# Substitutions in a minibinder against a PilZ domain-containing protein

The binder covers a surface of the PilZ domain-containing protein from Elstera cyanobacteriorum where a helix, a strand and neighboring loops present nonpolar side chains among charged and polar ones. The starting design is a helical minibinder of 91 residues.

Target sequence: MAFSQRATRRYAGTANTPYNRHDKRYRDPVLRLDIGGRLYDTEDWGLGGFRVAGFRAPFTVGDHIDGIILNDTGSPAGRFTVQLVSTGGADTPARFRFHQLSDAAFELLQGYVLRPQ

Starting binder sequence: EEEEEEEEEEEEELKKMSLEDLLEVLLKRIKEMEDSGVSARELKIMKKKLRKLFNAWIKIEEGGEDEEKLREEILKLLKEAKKELKKAKKQ

The two are predicted to dock like this:
Amino acid sequence: MAFSQRATRRYAGTANTPYNRHDKRYRDPVLRLDIGGRLYDTEDWGLGGFRVAGFRAPFTVGDHIDGIILNDTGSPAGRFTVQLVSTGGADTPARFRFHQLSDAAFELLQGYVLRPQ
Amino acid sequence: EEEEEEEEEEEEELKKMSLEDLLEVLLKRIKEMEDSGVSARELKIMKKKLRKLFNAWIKIEEGGEDEEKLREEILKLLKEAKKELKKAKKQ
Repeated sequence: MAFSQRATRRYAGTANTPYNRHDKRYRDPVLRLDIGGRLYDTEDWGLGGFRVAGFRAPFTVGDHIDGIILNDTGSPAGRFTVQLVSTGGADTPARFRFHQLSDAAFELLQGYVLRPQ
Repeated sequence: EEEEEEEEEEEEELKKMSLEDLLEVLLKRIKEMEDSGVSARELKIMKKKLRKLFNAWIKIEEGGEDEEKLREEILKLLKEAKKELKKAKKQ
């Protein structure tokens, strides 16, 4: 193991590193999302996607699903399309990867990433 | 100069980072450019390039994108942003 490879990163070829991609994750702020017509709050999110608990809908892993990020006042703030990566379960959030972000959605996420902590 | 030495060491660390981390560094550098008074024209160019690189990155898992070429492009833009920051701070 390289002594300073602590960034969240997909790393093919290591025996103990999953084949999976690892996006940087933010639990704060919680994003409110309209996904396929239903509202969800993120467990966490990053520039590459998000996870939500209790996802219920007639979608299959691999499906592309339209969504909307809602702003702090609950109004539509940015459109996106995600790919369903994992449906999750009772104790495991569903995982989504962004396929496309509108400019408004991208700027919104940028703003959250740039906020001082 | 302490900042110059830190920049050289930072560039070595950047080469070890994931693409997502590199894009976040680029985001922060472009914000620094804006805060440092870099021209609106140059900021627009940098933001447009950032957007293209981000779009390429989110599509990597769907195939068709060369991950190493994307990394090289992001690193190049990070250097360009750093040069613009140095120019702005000398003003």

All structures and effects described here come from computational prediction, and none is measured. Each mutant is made from the best design so far and compared with it.

## R51Y

In the prediction, R51Y appears to impair binding severely. R51, on binder helix 3, forms a salt bridge with target D103, hydrogen bonds to the backbone of target L101 and rests on target F106. The mutant has no reliable placement, plausibly because tyrosine cannot replace the charge pairing. R51 is kept.

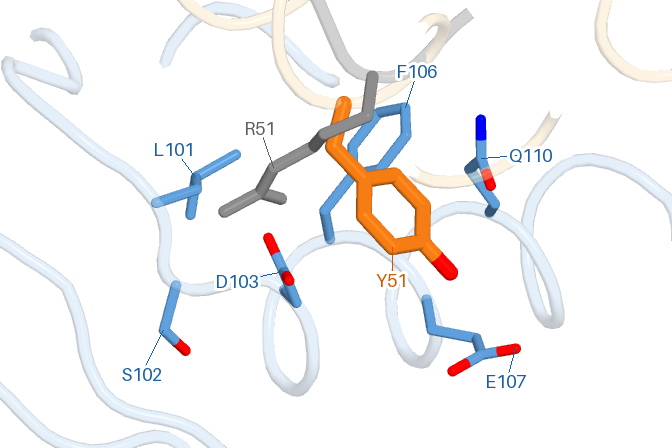
R51Y near target L101, D103 and F106, with the old side chain gray, the new one orange and target residues blue, as in all close-ups. These views use one predicted model apiece and draw its polar contacts as dashes; the description keeps to bonds found in a majority of the models.

## F54R

The F54R variant is expected to bind far less tightly than the best design so far. F54, on binder helix 3, lies against target L47, L101 and F106. Burying a charge in this nonpolar patch is probably costly, and no dependable bound arrangement emerges. F54 stays.

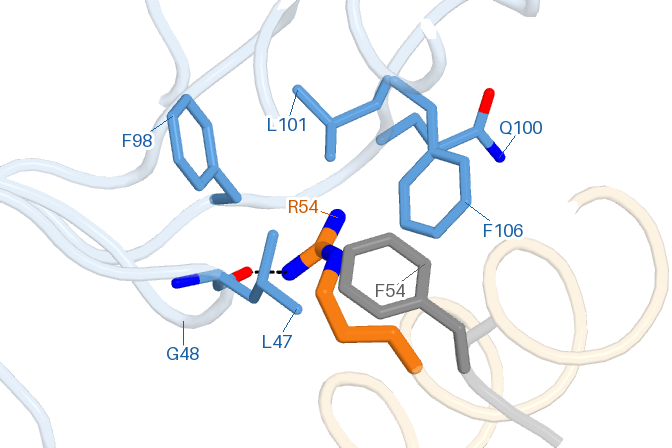
F54R among target L47, L101 and F106.

## E20R

In the E20R variant, the predicted interaction with the target is much weaker. E20, on binder helix 2, contacts target K24 and hydrogen bonds to its backbone, but sits near the like charge of target D23. Arginine might relieve that repulsion, yet the mutant cannot be placed with confidence. Its bulk, or its charge beside target K24, may be responsible, and it is discarded.

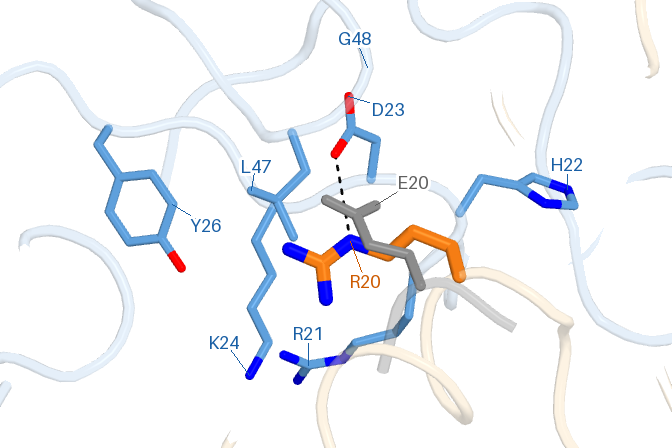
E20R beside target D23 and K24.

## W57E

W57E seems to diminish predicted affinity sharply. W57, on binder helix 3, covers target loop residues L47 and G48. The mutant's position is uncertain, but glutamate presumably cannot replace a broad ring lying over leucine and glycine. W57 is retained.

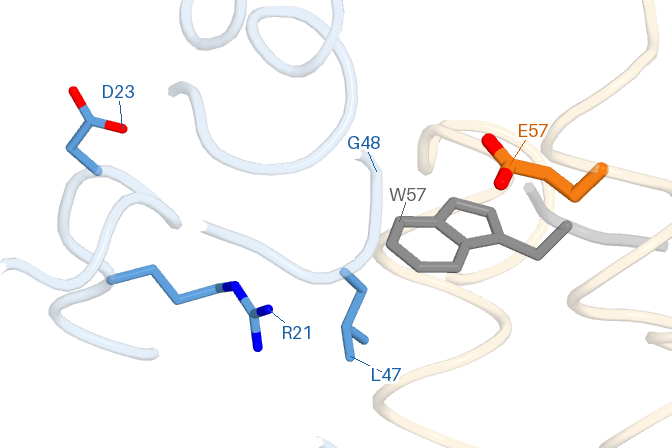
W57E next to target L47 and G48.

## L50N

The computed verdict on L50N is that it destabilizes binding. L50, on binder helix 3, leans on target F106, whereas asparagine only grazes target F106 and Q110. The binder shifts, and its E20 is no longer close to target D23, but the loss of nonpolar packing apparently outweighs any relief there. L50 stays.

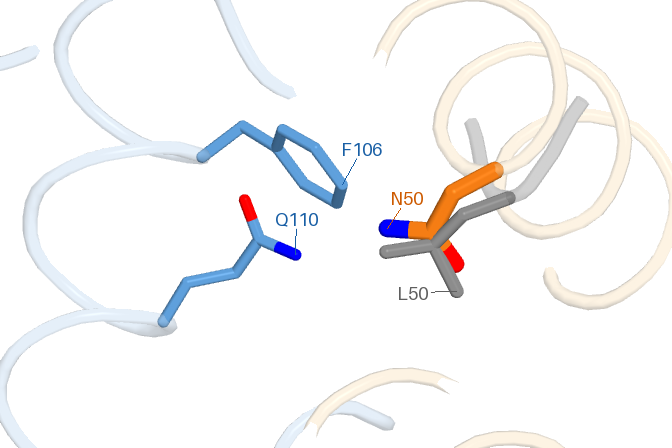
L50N with target F106 and Q110.

## I58L

For the binder carrying I58L, the predicted association is on par with the best design so far. I58, on binder helix 3, brushes target L47, F98, H99 and Q100. Leucine settles against target F98 as the binder shifts, suggesting that an equally large nonpolar side chain can be accommodated. The substitution is not carried forward.

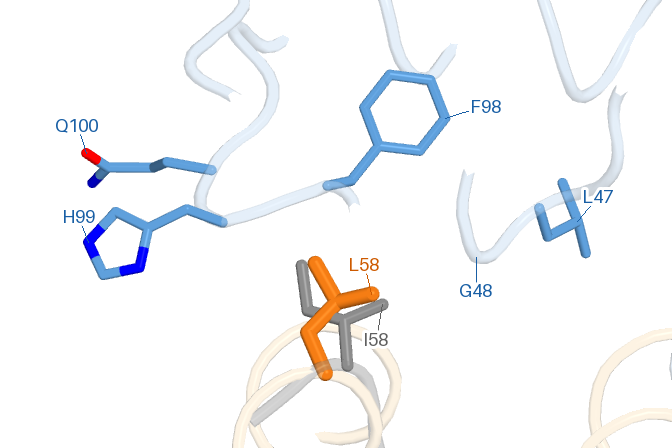
I58L near target L47, F98, H99 and Q100.

## S18T

S18T appears to have little effect on modelled binding. S18, in a binder loop, has no persistent contact with the target, and threonine only skims target Y19 and N20. The extra methyl group probably buries too little surface to matter, and serine is kept.

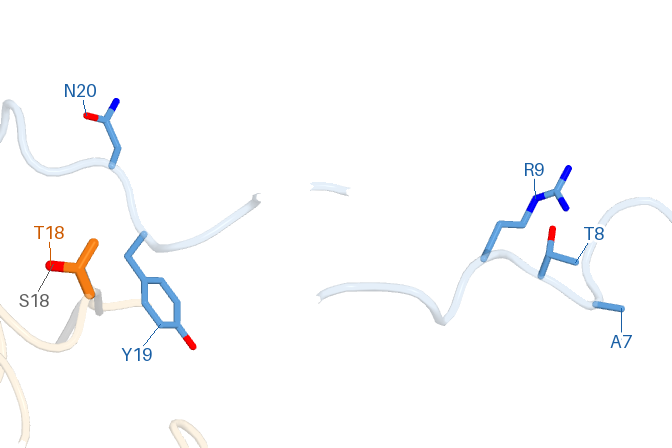
S18T near target Y19 and N20.

## F54M

By prediction, the F54M variant should bind far less tightly than the best design so far. Methionine is nonpolar, yet no trustworthy complex results. Together with F54R, this suggests that target L47, L101 and F106 need the flat, rigid shape of the ring as well as its hydrophobicity. Binder F54 again stays.

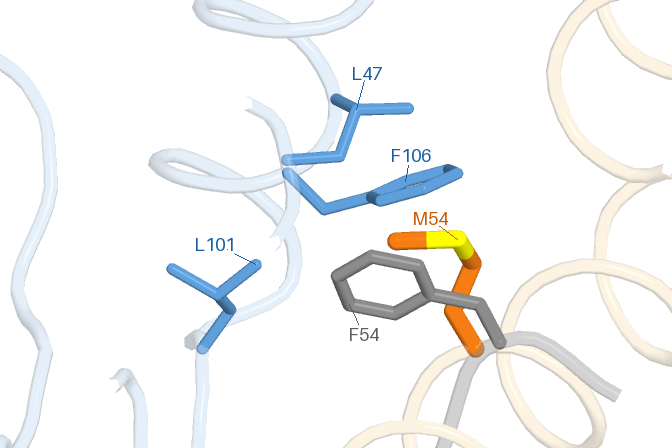
F54M with target L47, L101 and F106.

## E24W

In the E24W variant, the computed interaction is much weaker. E24, on binder helix 2, forms a salt bridge with target K24, hydrogen bonds to target Y26 and touches target V113. The mutant's placement is unresolved, but a bulky neutral ring is unlikely to preserve those polar interactions. The substitution is dropped.

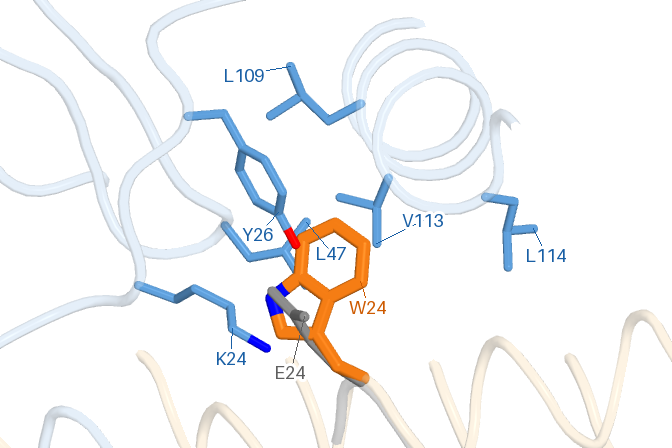
E24W, with the mutant laid onto the earlier design's pose, near target K24, Y26 and V113.

## I58V

I58V seems to diminish modelled affinity greatly. Valine is only one carbon smaller than isoleucine, yet the binder loses any well-defined position on the target. The light contacts of binder I58 do not explain so large an effect, although the tolerance of leucine hints that side-chain volume matters. I58 remains.

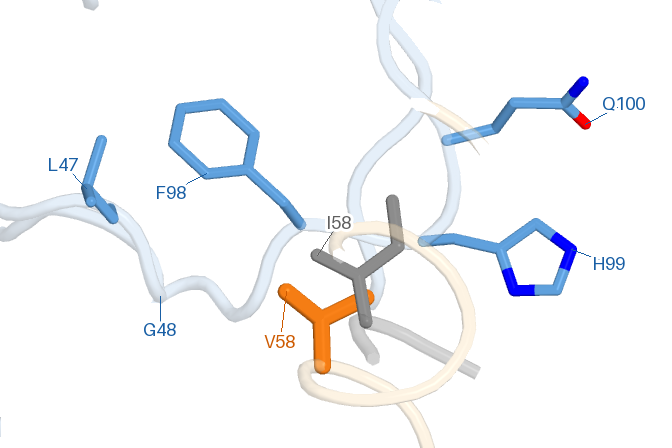
I58V near target L47, F98, H99 and Q100.

## E24F

E24F is predicted to be strongly destabilizing for binding. Phenylalanine lies against target K24 and V113 without glutamate's salt bridge or hydrogen bond. As the binder shifts, its R51 loses the hydrogen bond to the target L101 backbone and gains a salt bridge with target E107. Binder E20 also bonds to the target D23 backbone, and binder I58 meets target H99. These gains apparently do not compensate. Both aromatic substitutions point to a need for glutamate's polar end, and E24 is kept.

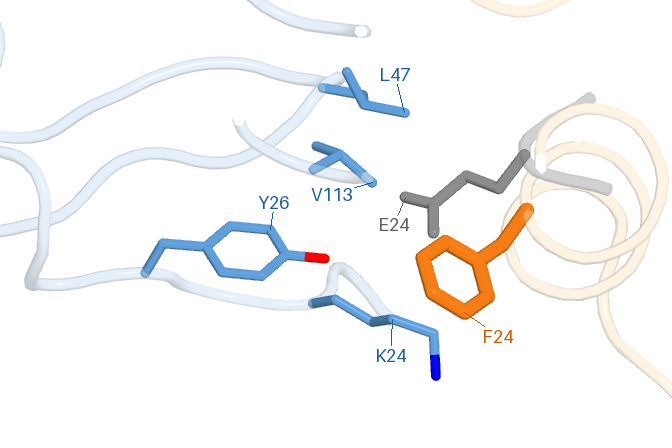
E24F with target K24, Y26, L47 and V113.

## E20N

For the binder carrying E20N, the predicted association is favored over the best design so far. Asparagine gives up glutamate's contacts with target K24 and rests against target D23, which binder W57 also reaches in the shifted complex. Removing the repulsion is a likely cause, and the contrast with E20R suggests that the replacement needs to be compact or neutral. E20N is carried forward.

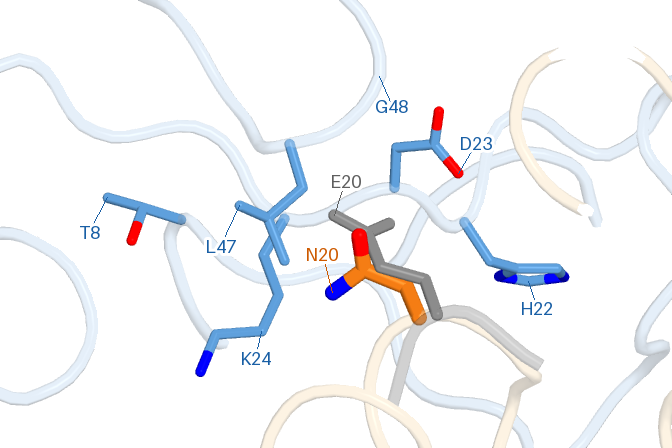
E20N beside target D23 and K24.

## S18Y

S18Y appears to impair predicted binding. Binder S18, now in faint contact with target H22, becomes a tyrosine lying against target Y19 and R21. The binder moves, bringing its R71 onto target P18 but separating its N20 from target D23. The large ring may draw the binder out of a better arrangement, and it is not kept.

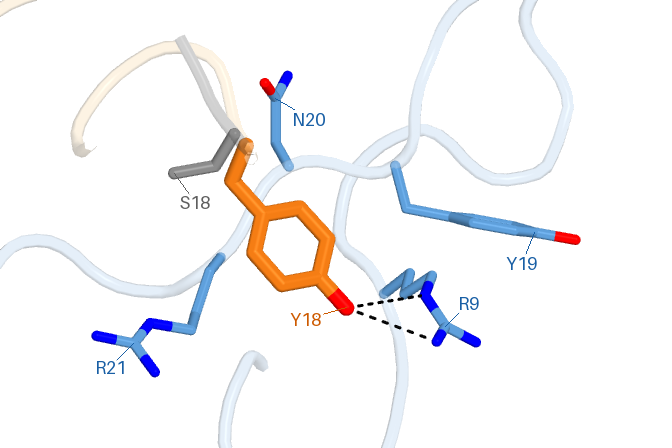
S18Y near target Y19 and R21, with the old binder laid onto the new pose.

## L27Q

The L27Q variant is expected to bind much less tightly than the best design so far. L27, on binder helix 2, sits against target Q110. Although glutamine could in principle hydrogen bond there, no credible placement is found, suggesting that this position needs nonpolar packing. The substitution is discarded.

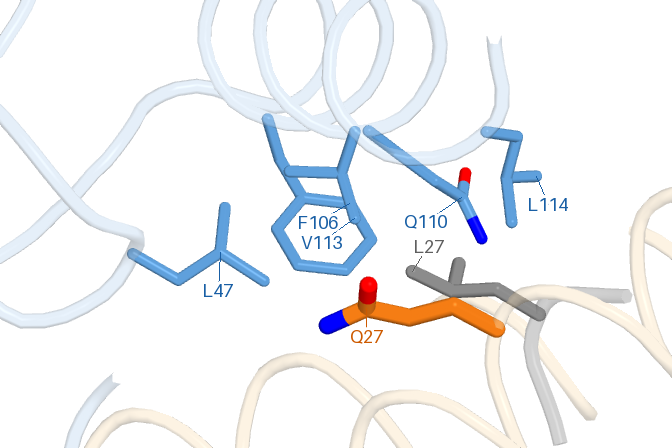
L27Q near target L47, Q110 and L114.

## L27I

In the L27I variant, the modelled interaction is stronger than in the best design so far. Isoleucine keeps the contact with target Q110 and adds target L47 and L114. With the accompanying shift, binder S18 hydrogen bonds to target D23 and binder E24 reaches target L47, while binder W57 leaves target D23. Branching nearer the backbone may fit this largely nonpolar surface better. L27I is carried forward alongside E20N.

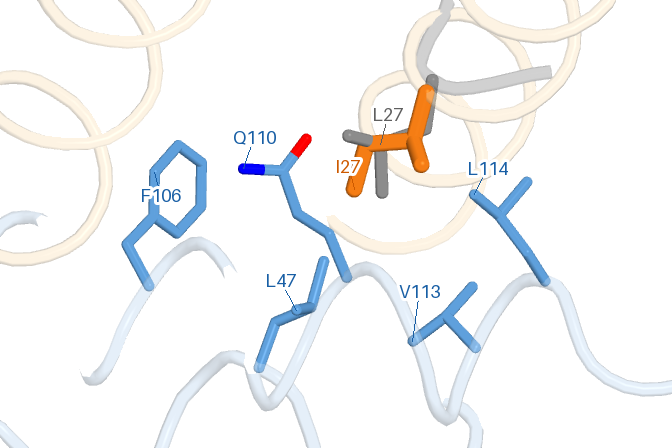
L27I among target L47, Q110 and L114.

## S18T on E20N+L27I

In this background, S18T seems to leave predicted affinity intact. Binder residue 18 exchanges its hydrogen bond to target D23 for contact with target A15, and binder W57 picks up target T17. The changes may cancel, or each may contribute little. Serine is retained.

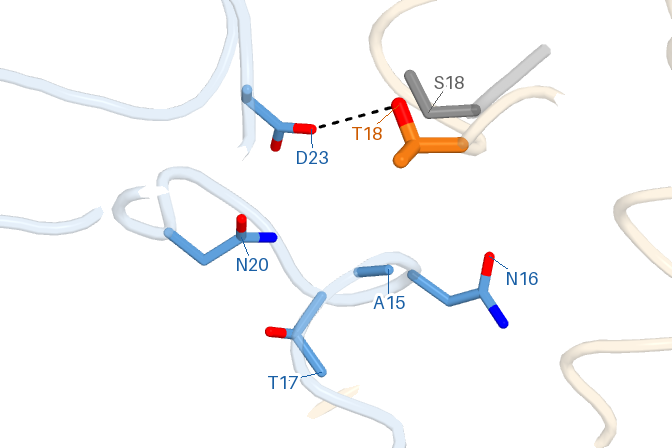
S18T near target A15, T17 and D23.

## I27Y

The computed verdict on I27Y is a large destabilization of binding. Tyrosine keeps target L114 but exchanges target L47 and Q110 for G111 and R115, and the binder adopts a different orientation. The ring is probably too large for the space that isoleucine fills. Binder I27 stays.

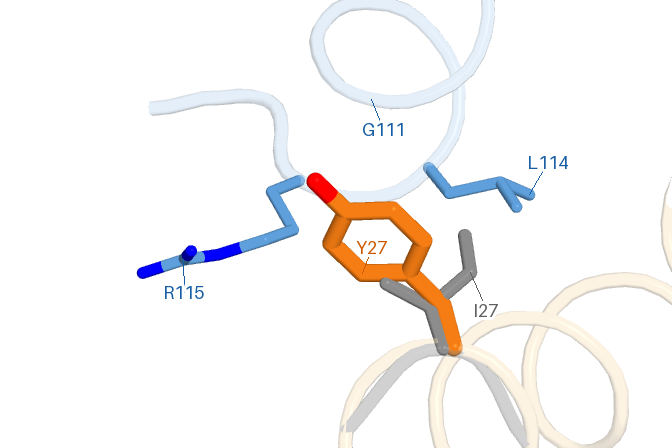
I27Y with target G111, L114 and R115, the old binder being laid onto the new pose.

## E32A

For the binder carrying E32A, the predicted association roughly matches the best design so far. Neither side chain at this position on binder helix 2 makes lasting contact with the target, which probably explains the tolerance. Binder W57 gains contact with target T17 without evident benefit, and the substitution is not adopted.

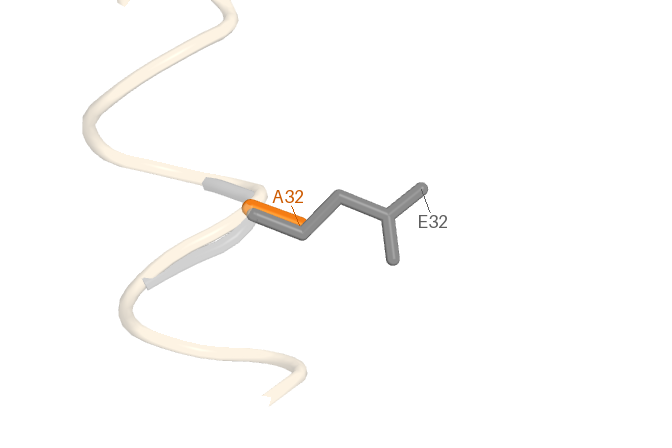
E32A, with the old binder laid onto the new pose and no target residue close enough to draw.

## S36L

S36L appears to leave computed binding essentially unchanged. Neither serine nor leucine at this site on binder helix 2 engages the target consistently, so the added nonpolar surface presumably has no partner. S36 is kept.

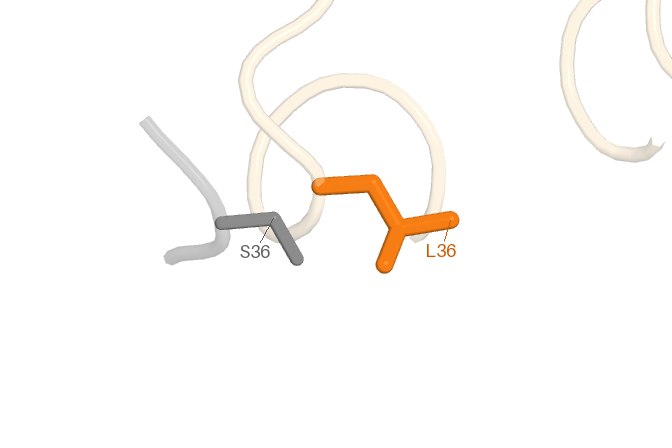
S36L, with no target residue close enough to draw.

## E20N+L27I and its interface

The best design overall is E20N+L27I. It is predicted to bind far better than the starting design, and its interface is modelled with confidence.

Final binder sequence: EEEEEEEEEEEEELKKMSLNDLLEVLIKRIKEMEDSGVSARELKIMKKKLRKLFNAWIKIEEGGEDEEKLREEILKLLKEAKKELKKAKKQ

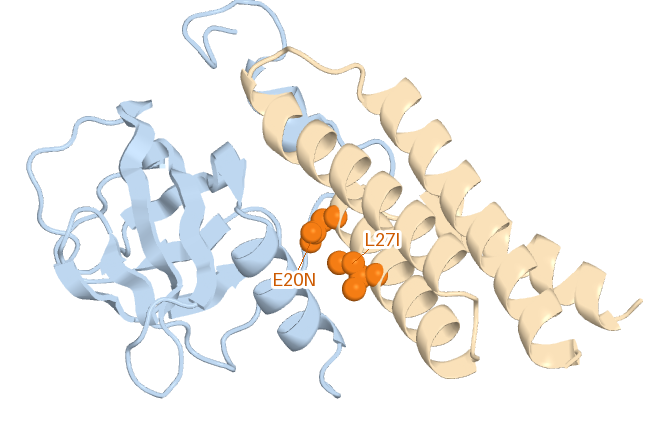
The whole final complex, with the target pale blue, the binder pale orange and the side chains changed by E20N+L27I as orange spheres.

The predictions favor a nonpolar core on binder helix 3: the ring of F54 against target L47, L101 and F106, W57 over target L47 and G48, and L50 on target F106. Binder position 58 accepts isoleucine or leucine, but not valine. On binder helix 2, position 27 prefers a medium-sized nonpolar side chain, with isoleucine the best of those tried.

Around this core, the predictions favor binder R51 paired with target D103, binder E24 hydrogen bonded to target Y26, and a compact neutral residue such as asparagine at binder position 20, beside target D23. Binder K28 and K31 also meet target L114, while binder E61, E62 and E67 meet target R97, H99 and N16, respectively, but the importance of these contacts is untested.

The changes that the predictions disfavor are charged or polar side chains in the binder's core, methionine at position 54, arginine at position 20, and aromatic rings at positions 18, 24, 27 and 51. The substitutions tried at binder positions 32 and 36, outside the interface, bring no predicted gain.